# Side-chain swaps in a minibinder against a ribonuclease P protein

The target is the ribonuclease P protein component from Nitrospirota: MGCGEETPPCPMTPNTHRGDGIFLRSSRDIQIVKQHGRRMSTGLFNLLAYKMDDAPSRVGIIVGKRFGNAVRRNRAKRVFRELVRQLYPDLVAGRGLLVFPKRDALLQSREGLVQAWRTSLERLHLLRSRAC

The starting design is a 78-residue minibinder: GPGYYEPPDEVERIIDTLAEARTAEEVADRLRTLIAQGVDLDLLRNGYEYFLIAEVDDEDELAAIKRLARRVFAEARQ

Folding the sequences together gives this model.
Amino acid sequence: MGCGEETPPCPMTPNTHRGDGIFLRSSRDIQIVKQHGRRMSTGLFNLLAYKMDDAPSRVGIIVGKRFGNAVRRNRAKRVFRELVRQLYPDLVAGRGLLVFPKRDALLQSREGLVQAWRTSLERLHLLRSRAC
Amino acid sequence: GPGYYEPPDEVERIIDTLAEARTAEEVADRLRTLIAQGVDLDLLRNGYEYFLIAEVDDEDELAAIKRLARRVFAEARQ
């Protein structure tokens, strides 16, 4: 009797990108996700996700001038790059994501921000299922 | 790339103009004004889309803005 060895093959193949290859860079792909993505809003960020194809998922971080001054925008970029990297191994494949940080994200502890990110990904069914 | 994106200045100016609106009707009026001033429609739509994502959190407000803006853009294409 095989116990704990079968998991459904779903939703996707594991993401295999590392480093900066996990970030969405293409203006075309950013436009697609902006226009068609499923939206989720939180007090710390807005998130869009769109089913692309079988490629590894990529995440774009959008920080506009209304976020704050250059120091705050640069901090948001660094904080969210690390946030995305931390949970990327658990992220399903085949998605384009855009995250729009809010100013209050910089007031959160790292653990609080990680939990908000994880919760959002779970609600959108973007995390890989755990095996036994 | 650095893994982040800042909208260009011309897009940011559109976002600022729309973000000053207090109602969905005012957003639509500001879109009409920008069109009348000769703002490129593709540029305007780009800024409008960023505005929706970055500045509008309420789902009912979002739906109202989208409904009115759809009419504005449709009229501009005639």
């Amino acid at each position: 009797m095989g116990c704990g060895e079968e998991t459904p093959p779903c939703p996707m193949t594991p993401n295999t990108h590392r480093g900066d290859g996990i970030f969405l860079r293409s203006s075309r792909d950013i436009q697609i996700v902006k226009q068609h993505g499923r939206r989720m809003s939180t007090g710390l960020f807005n998130l869009l996700a769109y089913k692309m194809d079988d490629a590894p998922s990529r995440v774009g971080i959008i920080v506009g001038k209304r976020f704050g001054n250059a120091v705050r925008r640069n901090r948001a970029k660094r904080v969210f790059r690390e946030l995305v990297r931390q949970l990327y191994p658990d992220l399903v494949a085949g998605r384009g994501l855009l995250v729009f940080p809010k100013r209050d994200a910089l007031l959160q502890s790292r653990e609080g921000l990680v939990q908000a990110w994880r919760t959002s990904l779970e609600r959108l069914h973007l995390l890989r299922s755990r095996a036994c | 790339g650095p893994g982040y994106y800042e909208p260009p200045d011309e897009v940011e100016r559109i976002i600022d103009t729309l973000a000053e609106a207090r109602t969905a009707e005012e957003v639509a009026d500001r879109l009409r004004t920008l069109i009348a001033q000769g703002v490129d429609l593709d540029l305007l739509r780009n800024g409008y889309e960023y505005f929706l994502i970055a500045e509008v959190d309420d789902e009912d407000e979002l739906a109202a803005i989208k409904r009115l803006a759809r009419r504005v853009f449709a009229e501009a294409r005639q």

The site combines an exposed sheet with a basic rim. Target L48, I61, I62, V63 and F100 supply hydrophobic surface, surrounded by K34, R39, K65, R66, R73, K77, R81 and K102. The binder's short strand, Y4 to E6, pairs with the target backbone at I61 and V63. Its first helix faces target K65 and R66, while its third lays Y50 and I53 against target F100.

All structures and binding effects here are computed, and would need experiments to confirm them. Each trial modifies the reference, meaning the best design so far, and is compared with it.

## Trial 1: N46->E/L52->A

After N46->E/L52->A, the binder is predicted to roughly match the reference in affinity. Both swaps lie in the third helix. Binder N46 gives up its hydrogen bond to target K34, and position 52 its backbone hydrogen bond to target R39. Binder E49 trades target K34 for Q31, while G1 and G3 gain backbone bonds to target R25 and I61. Gains may offset losses, and the starting design remains the reference.

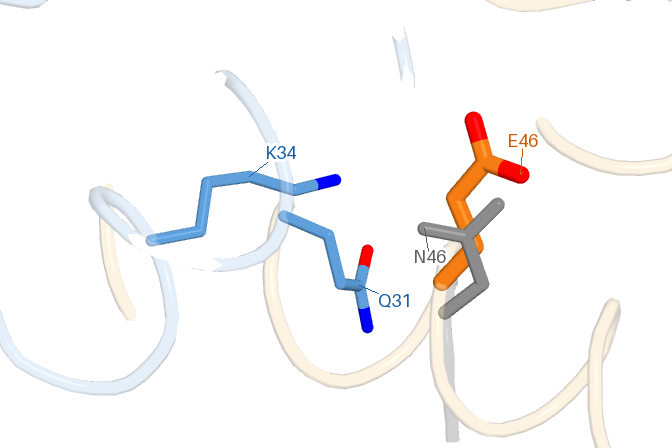
N46->E beside target Q31 and K34, with the old side chain gray, the new one orange and target residues blue. Only one of the repeated predictions is pictured each time, with dashes for its possible hydrogen bonds; only those that persist from model to model count as bonds in the text.

## Trial 2: Y5->L/Y50->Q

For Y5->L/Y50->Q, the prediction strongly favors the reference. Binder Y5 rests against target I30 and I62, and Y50 against target K34, I62 and F100. The variant has no reliable placement, perhaps because a smaller leucine and a polar glutamine cannot cover this patch as the rings do.

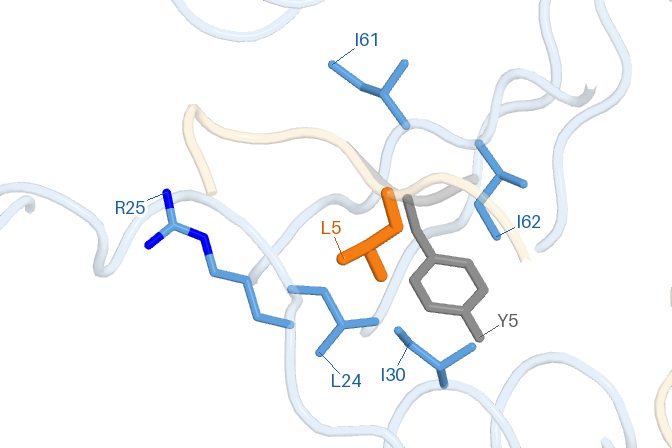
Y5->L with target L24, R25, I30, I61 and I62.

## Trial 3: E49->R/D57->G

Carrying E49->R/D57->G, the binder is expected to bind far worse. Binder E49 normally pairs with target K34, and loop residue D57 with target R39 and K102, while also hydrogen-bonding to the target's N46. No convincing complex emerges. Reversing one charge and deleting another plausibly suits this basic surface poorly.

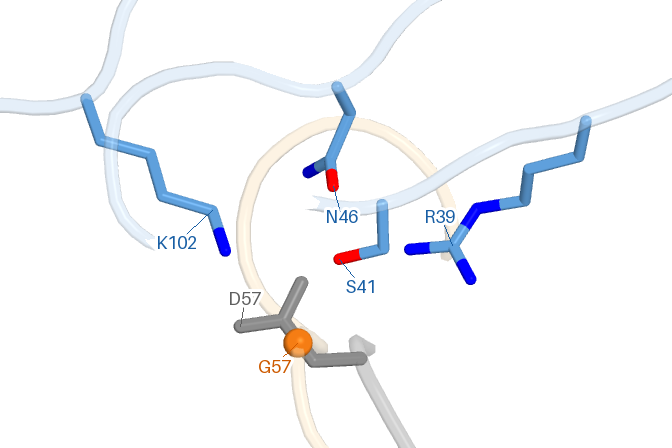
D57->G with target R39, S41, N46 and K102.

## Trial 4: E6->L

Once E6->L is made, the modelled interaction weakens. The strand glutamate forms salt bridges with target R73 and K77, which leucine cannot do. The binder shifts, leaving L6 grazing target Q31 and Q35, and Y5 loses its backbone pairing with target I61 and V63. The acid probably helps position the strand.

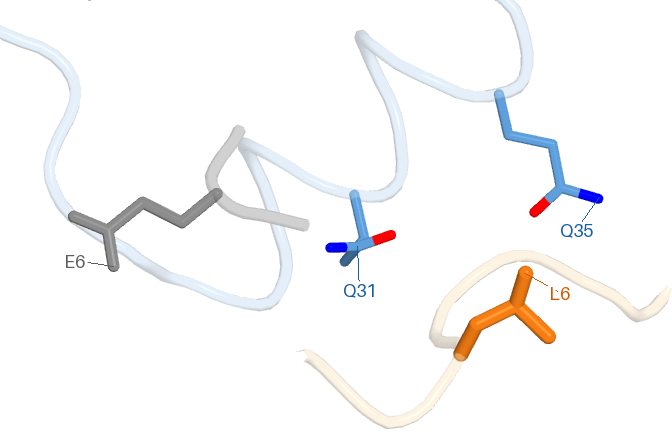
E6->L near target Q31 and Q35, with the old binder laid onto the new pose.

## Trial 5: G1->K/N46->W

The next change is G1->K/N46->W, and predicted binding declines steeply. Binder G1 only brushes target D20 and R81, while binder N46 hydrogen-bonds to target K34. Added positive charge or the bulky indole could be responsible, but the variant's placement is too uncertain to tell.

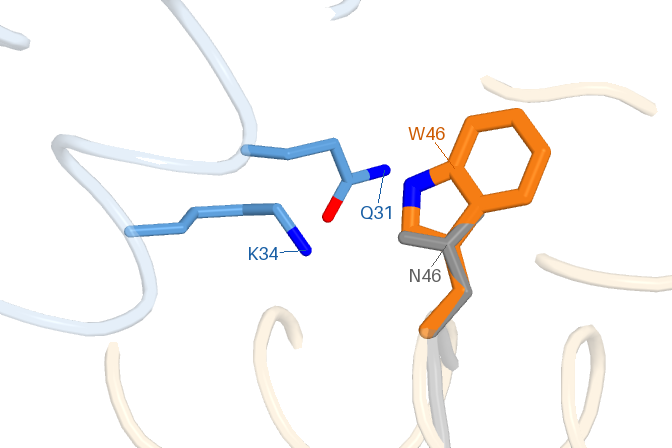
N46->W near target Q31 and K34, with the variant laid onto the earlier pose.

## Trial 6: Y4->D/E55->F

After Y4->D/E55->F, the binder shows a predicted loss in affinity. Binder Y4 lies against target I61 and K77, and E55 forms a salt bridge with target R66. The variant finds no dependable binding mode, possibly because it gives up both an aromatic surface and a complementary charge.

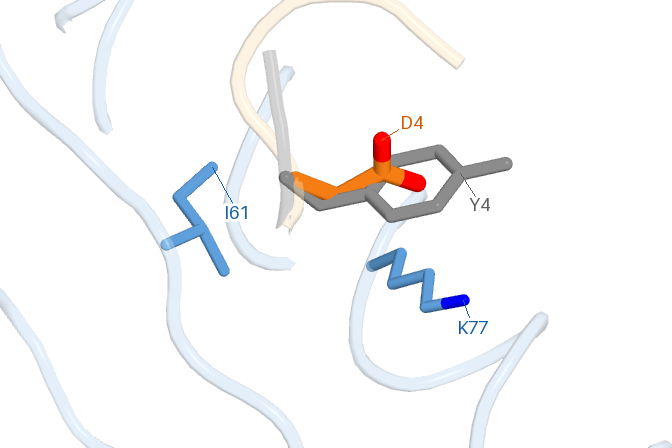
Y4->D with target I61 and K77.

## Trial 7: P7->Y

Set against the reference, P7->Y has the predicted advantage. In the loop after the binder's strand, proline touches target I62, whereas tyrosine reaches G64 as well. That broader coverage seems to outweigh the loss of Y5's backbone bond to target V63, along with E6's salt bridge to target R73 and packing against K77. This variant becomes the reference.

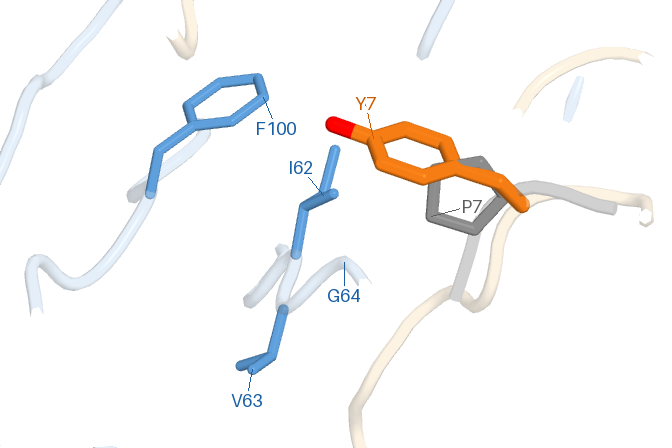
P7->Y with target I62, V63, G64 and F100.

## Trial 8: E6->D

With E6->D, the binder is predicted to bind far worse. The reference glutamate pairs with target K77, but the variant cannot be placed with confidence. Aspartate keeps the charge and is a methylene shorter, suggesting that reach matters. Its lower strand propensity may also contribute.

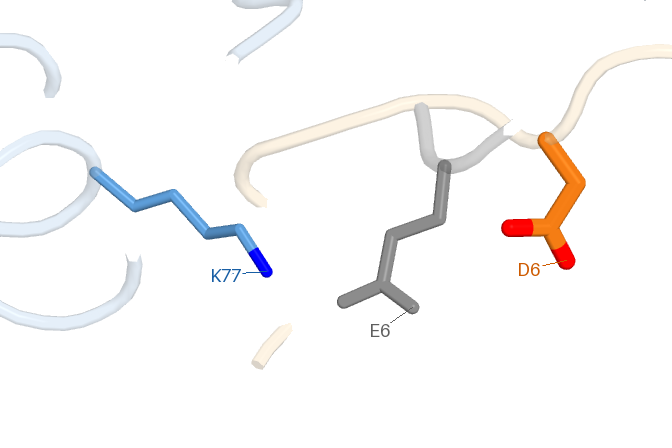
E6->D with target K77.

## Trial 9: G1->H/E49->Y

Making G1->H/E49->Y severely undermines the computed interaction. Binder G1 hardly engages the target, whereas E49 lies along target K34 and pairs with its charge. Losing that salt bridge is a plausible cause, though the swaps are not separated and no clear complex forms.

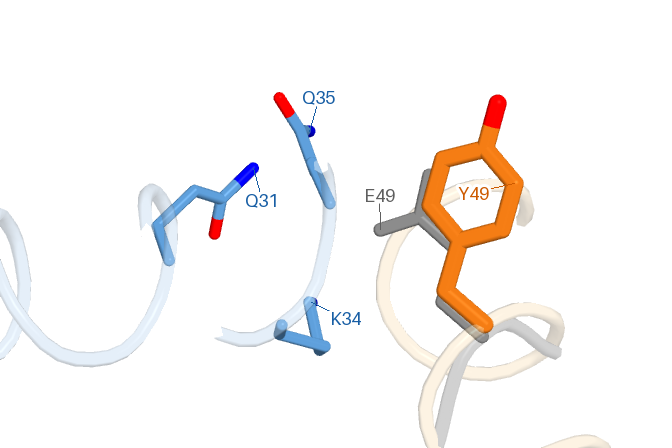
E49->Y with target Q31, K34 and Q35.

## Trial 10: E12->Q/E49->Q

Here the change is E12->Q/E49->Q, and the prediction is a decline. Binder E12 sits against target G64 and K65, hydrogen-bonding to the K65 backbone, while E49 holds target K34. Neither glutamine keeps a stable contact. The binder moves, and E6 and D16 lose their salt bridges to target K77 and R66. Since size hardly changes, lost charge is the likely explanation.

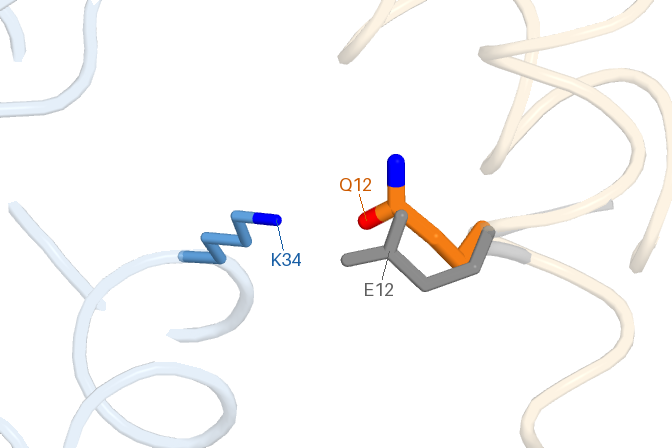
E12->Q with target K34, the old binder laid onto the new pose.

## Trial 11: T17->I/L52->A

After T17->I/L52->A, the binder shows a large predicted gain in affinity. The contacts do not explain it. Position 17, in the first helix, has no lasting target contact before or after, position 52 only skims target R39, and binder D57 loses its salt bridge to R39. An effect on the binder's own fold is possible, but neither swap is tested alone. Both carry forward.

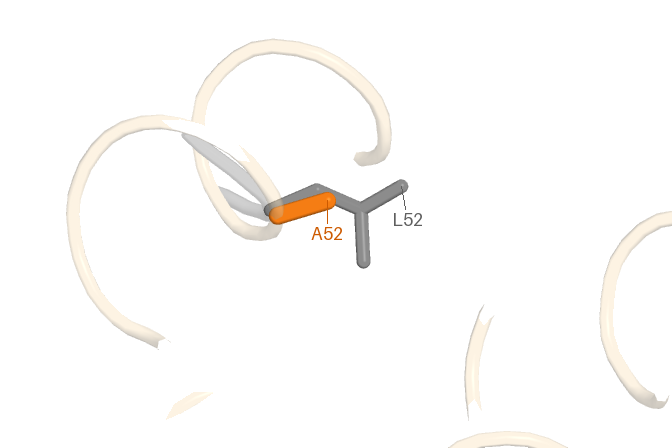
L52->A, with no target residue close enough to be drawn.

## Trial 12: E49->I/V56->E

Against E49->I/V56->E, the reference holds a wide predicted advantage. Isoleucine cannot reproduce binder E49's salt bridge to target K34. Binder V56 bonds to target R39 through its backbone, so an acid in that loop need not add anything. Without a trustworthy placement for the variant, either swap could be at fault.

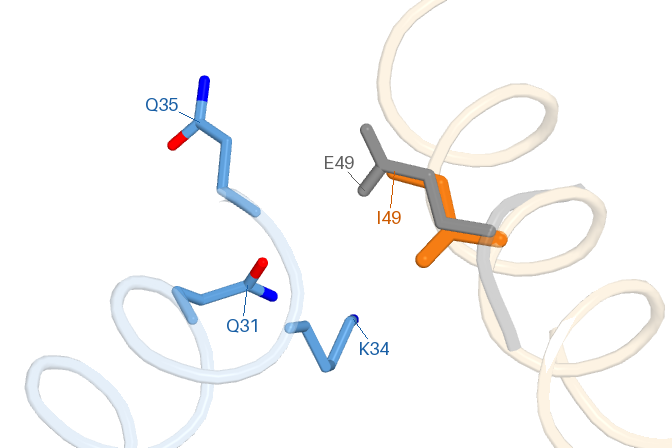
E49->I with target Q31, K34 and Q35.

## Trial 13: D9->W

Carrying D9->W, the binder is expected to bind worse. The aspartate, in the first helix, forms a salt bridge with target K65, while tryptophan makes no persistent contact. Charge appears more useful here than hydrophobic area.

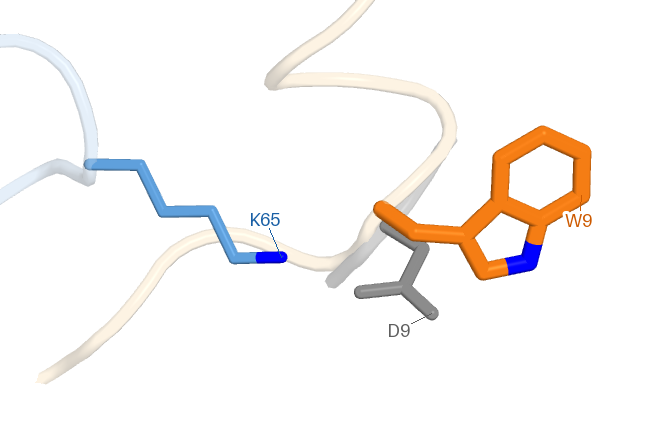
D9->W with target K65.

## Trial 14: E55->S

Once E55->S is made, the modelled interaction is greatly weakened. The third-helix glutamate pairs with target R66, and the short, neutral serine finds no regular partner. With no other contact changing, that salt bridge looks important.

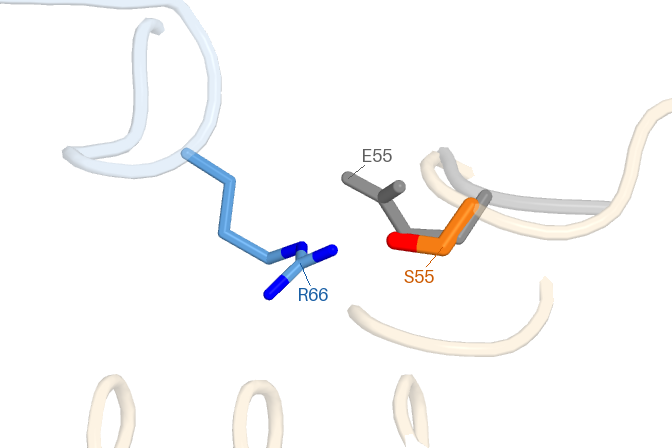
E55->S with target R66.

## Trial 15: Y5->V

The swap Y5->V brings a decline in predicted binding. Valine keeps the backbone bond to target I61 and the contact with I30, but no longer reaches I62. Binder N46 also loses a hydrogen bond to target Q31. Valine suits a strand, yet apparently covers too little of this one.

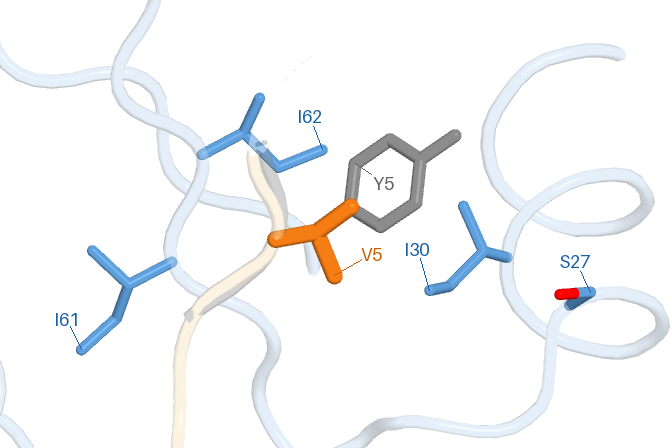
Y5->V with target S27, I30, I61 and I62.

## Trial 16: P2->D/A52->M

After P2->D/A52->M, predicted affinity rises. Near the binder's N terminus, proline merely grazes target R81, whereas D2 makes a backbone hydrogen bond to it and a salt bridge to target K77, which binder E6 relinquishes. Binder M52, like alanine, scarcely meets target R39. Binder Y4, E12 and Y50 gain contacts with target V63, R66 and I62, respectively. The aspartate offers the more visible explanation, but methionine may contribute, and both enter the reference.

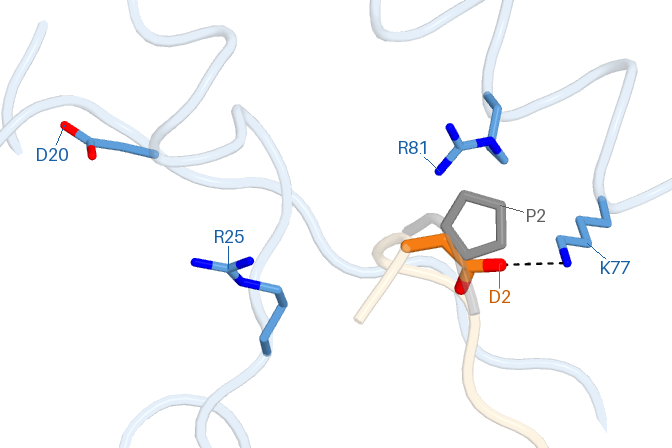
P2->D with target D20, R25, K77 and R81.

## Trial 17: E12->D/L62->Y

For E12->D/L62->Y, the computed comparison goes heavily to the reference. The shorter D12 keeps target K65 but loses G64 and the R66 backbone. In the fourth helix, binder Y62 settles against target R39, which leucine only brushes, while binder I53 and D57 lose their bonds to that arginine. Reduced reach, disturbance around R39, or both could account for the result.

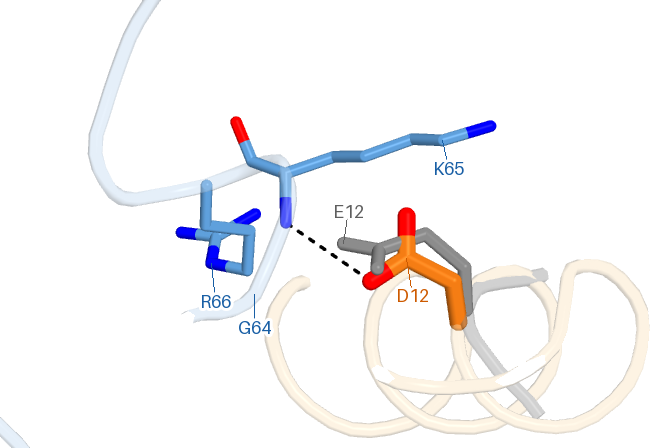
E12->D with target G64, K65 and R66.

## Trial 18: Y50->F/E55->R

With Y50->F/E55->R, the binder is predicted to bind far worse. Binder F50 retains target K34 and F100 but exchanges I62 for I30. Binder R55 puts a positive charge beside target R66, replacing a salt bridge, and D2, G3 and Y4 also lose contacts. Repulsion would fit the serine result at 55, although the missing hydroxyl at 50 may matter too.

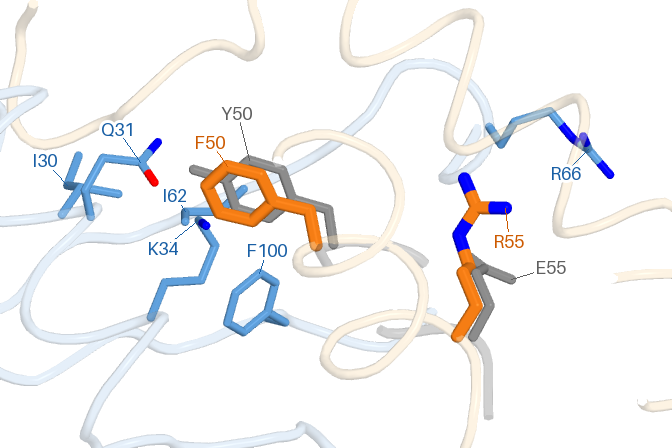
Y50->F/E55->R with target I30, Q31, K34, I62, R66 and F100.

## Trial 19: Y4->I

Making Y4->I sharply weakens the predicted interaction. Isoleucine keeps target I61 and K77 but trades V63 for R81. Binder E6 switches from target R73 to K77, while D2 and E59 lose salt bridges to target K77 and R39. The ring may both cover the sheet and organize nearby charged side chains.

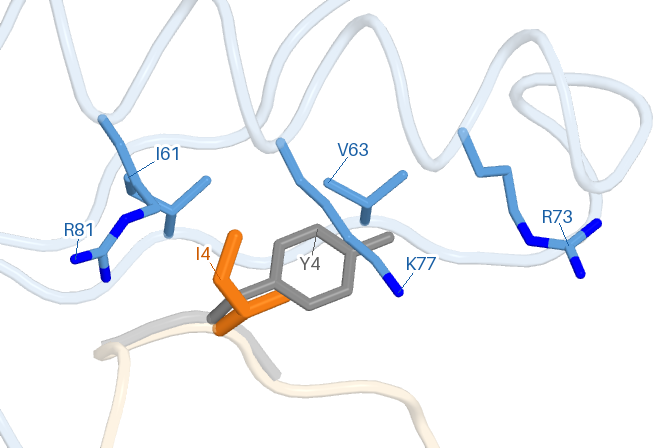
Y4->I with target I61, V63, R73, K77 and R81.

## The final design

The best design comes from trial 16. It carries P2->D/P7->Y/T17->I/L52->M relative to the start and is predicted to bind far better, with a confidently modelled interface.

Its sequence is: GDGYYEYPDEVERIIDILAEARTAEEVADRLRTLIAQGVDLDLLRNGYEYFMIAEVDDEDELAAIKRLARRVFAEARQ

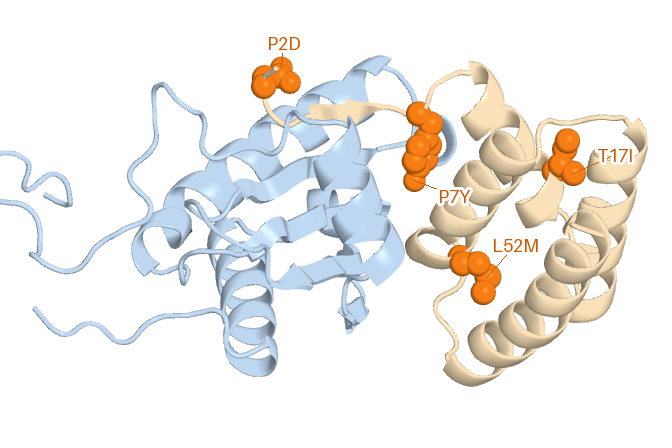
The final complex, with the target pale blue, the binder pale orange and side chains that differ from the start as orange spheres.

## What this target wants

The predictions favor a binder that pairs its backbone with target I61 and V63 and covers the adjoining sheet with large side chains. Tyrosines at binder positions 4, 5 and 7 each have support from single swaps. Binder Y50 and I53 extend the packing to target F100, although Y50 changes only in paired swaps and I53 is untested.

Around that core, the models favor acids facing the basic rim. The clearest cases are binder E6 near target R73 and K77, D9 against K65, and E55 against R66. Paired swaps also point to binder D2 near target K77, E12 along the K65 and R66 backbone, E49 against K34, and D57 between R39 and K102. Glutamate's length appears necessary at 6 and possibly at 12. Binder I17 and M52 accompany predicted gains without a clear interface role.

The predictions argue against neutralizing or reversing those acids, shrinking the strand's aromatics, or giving up a salt bridge for hydrophobic bulk.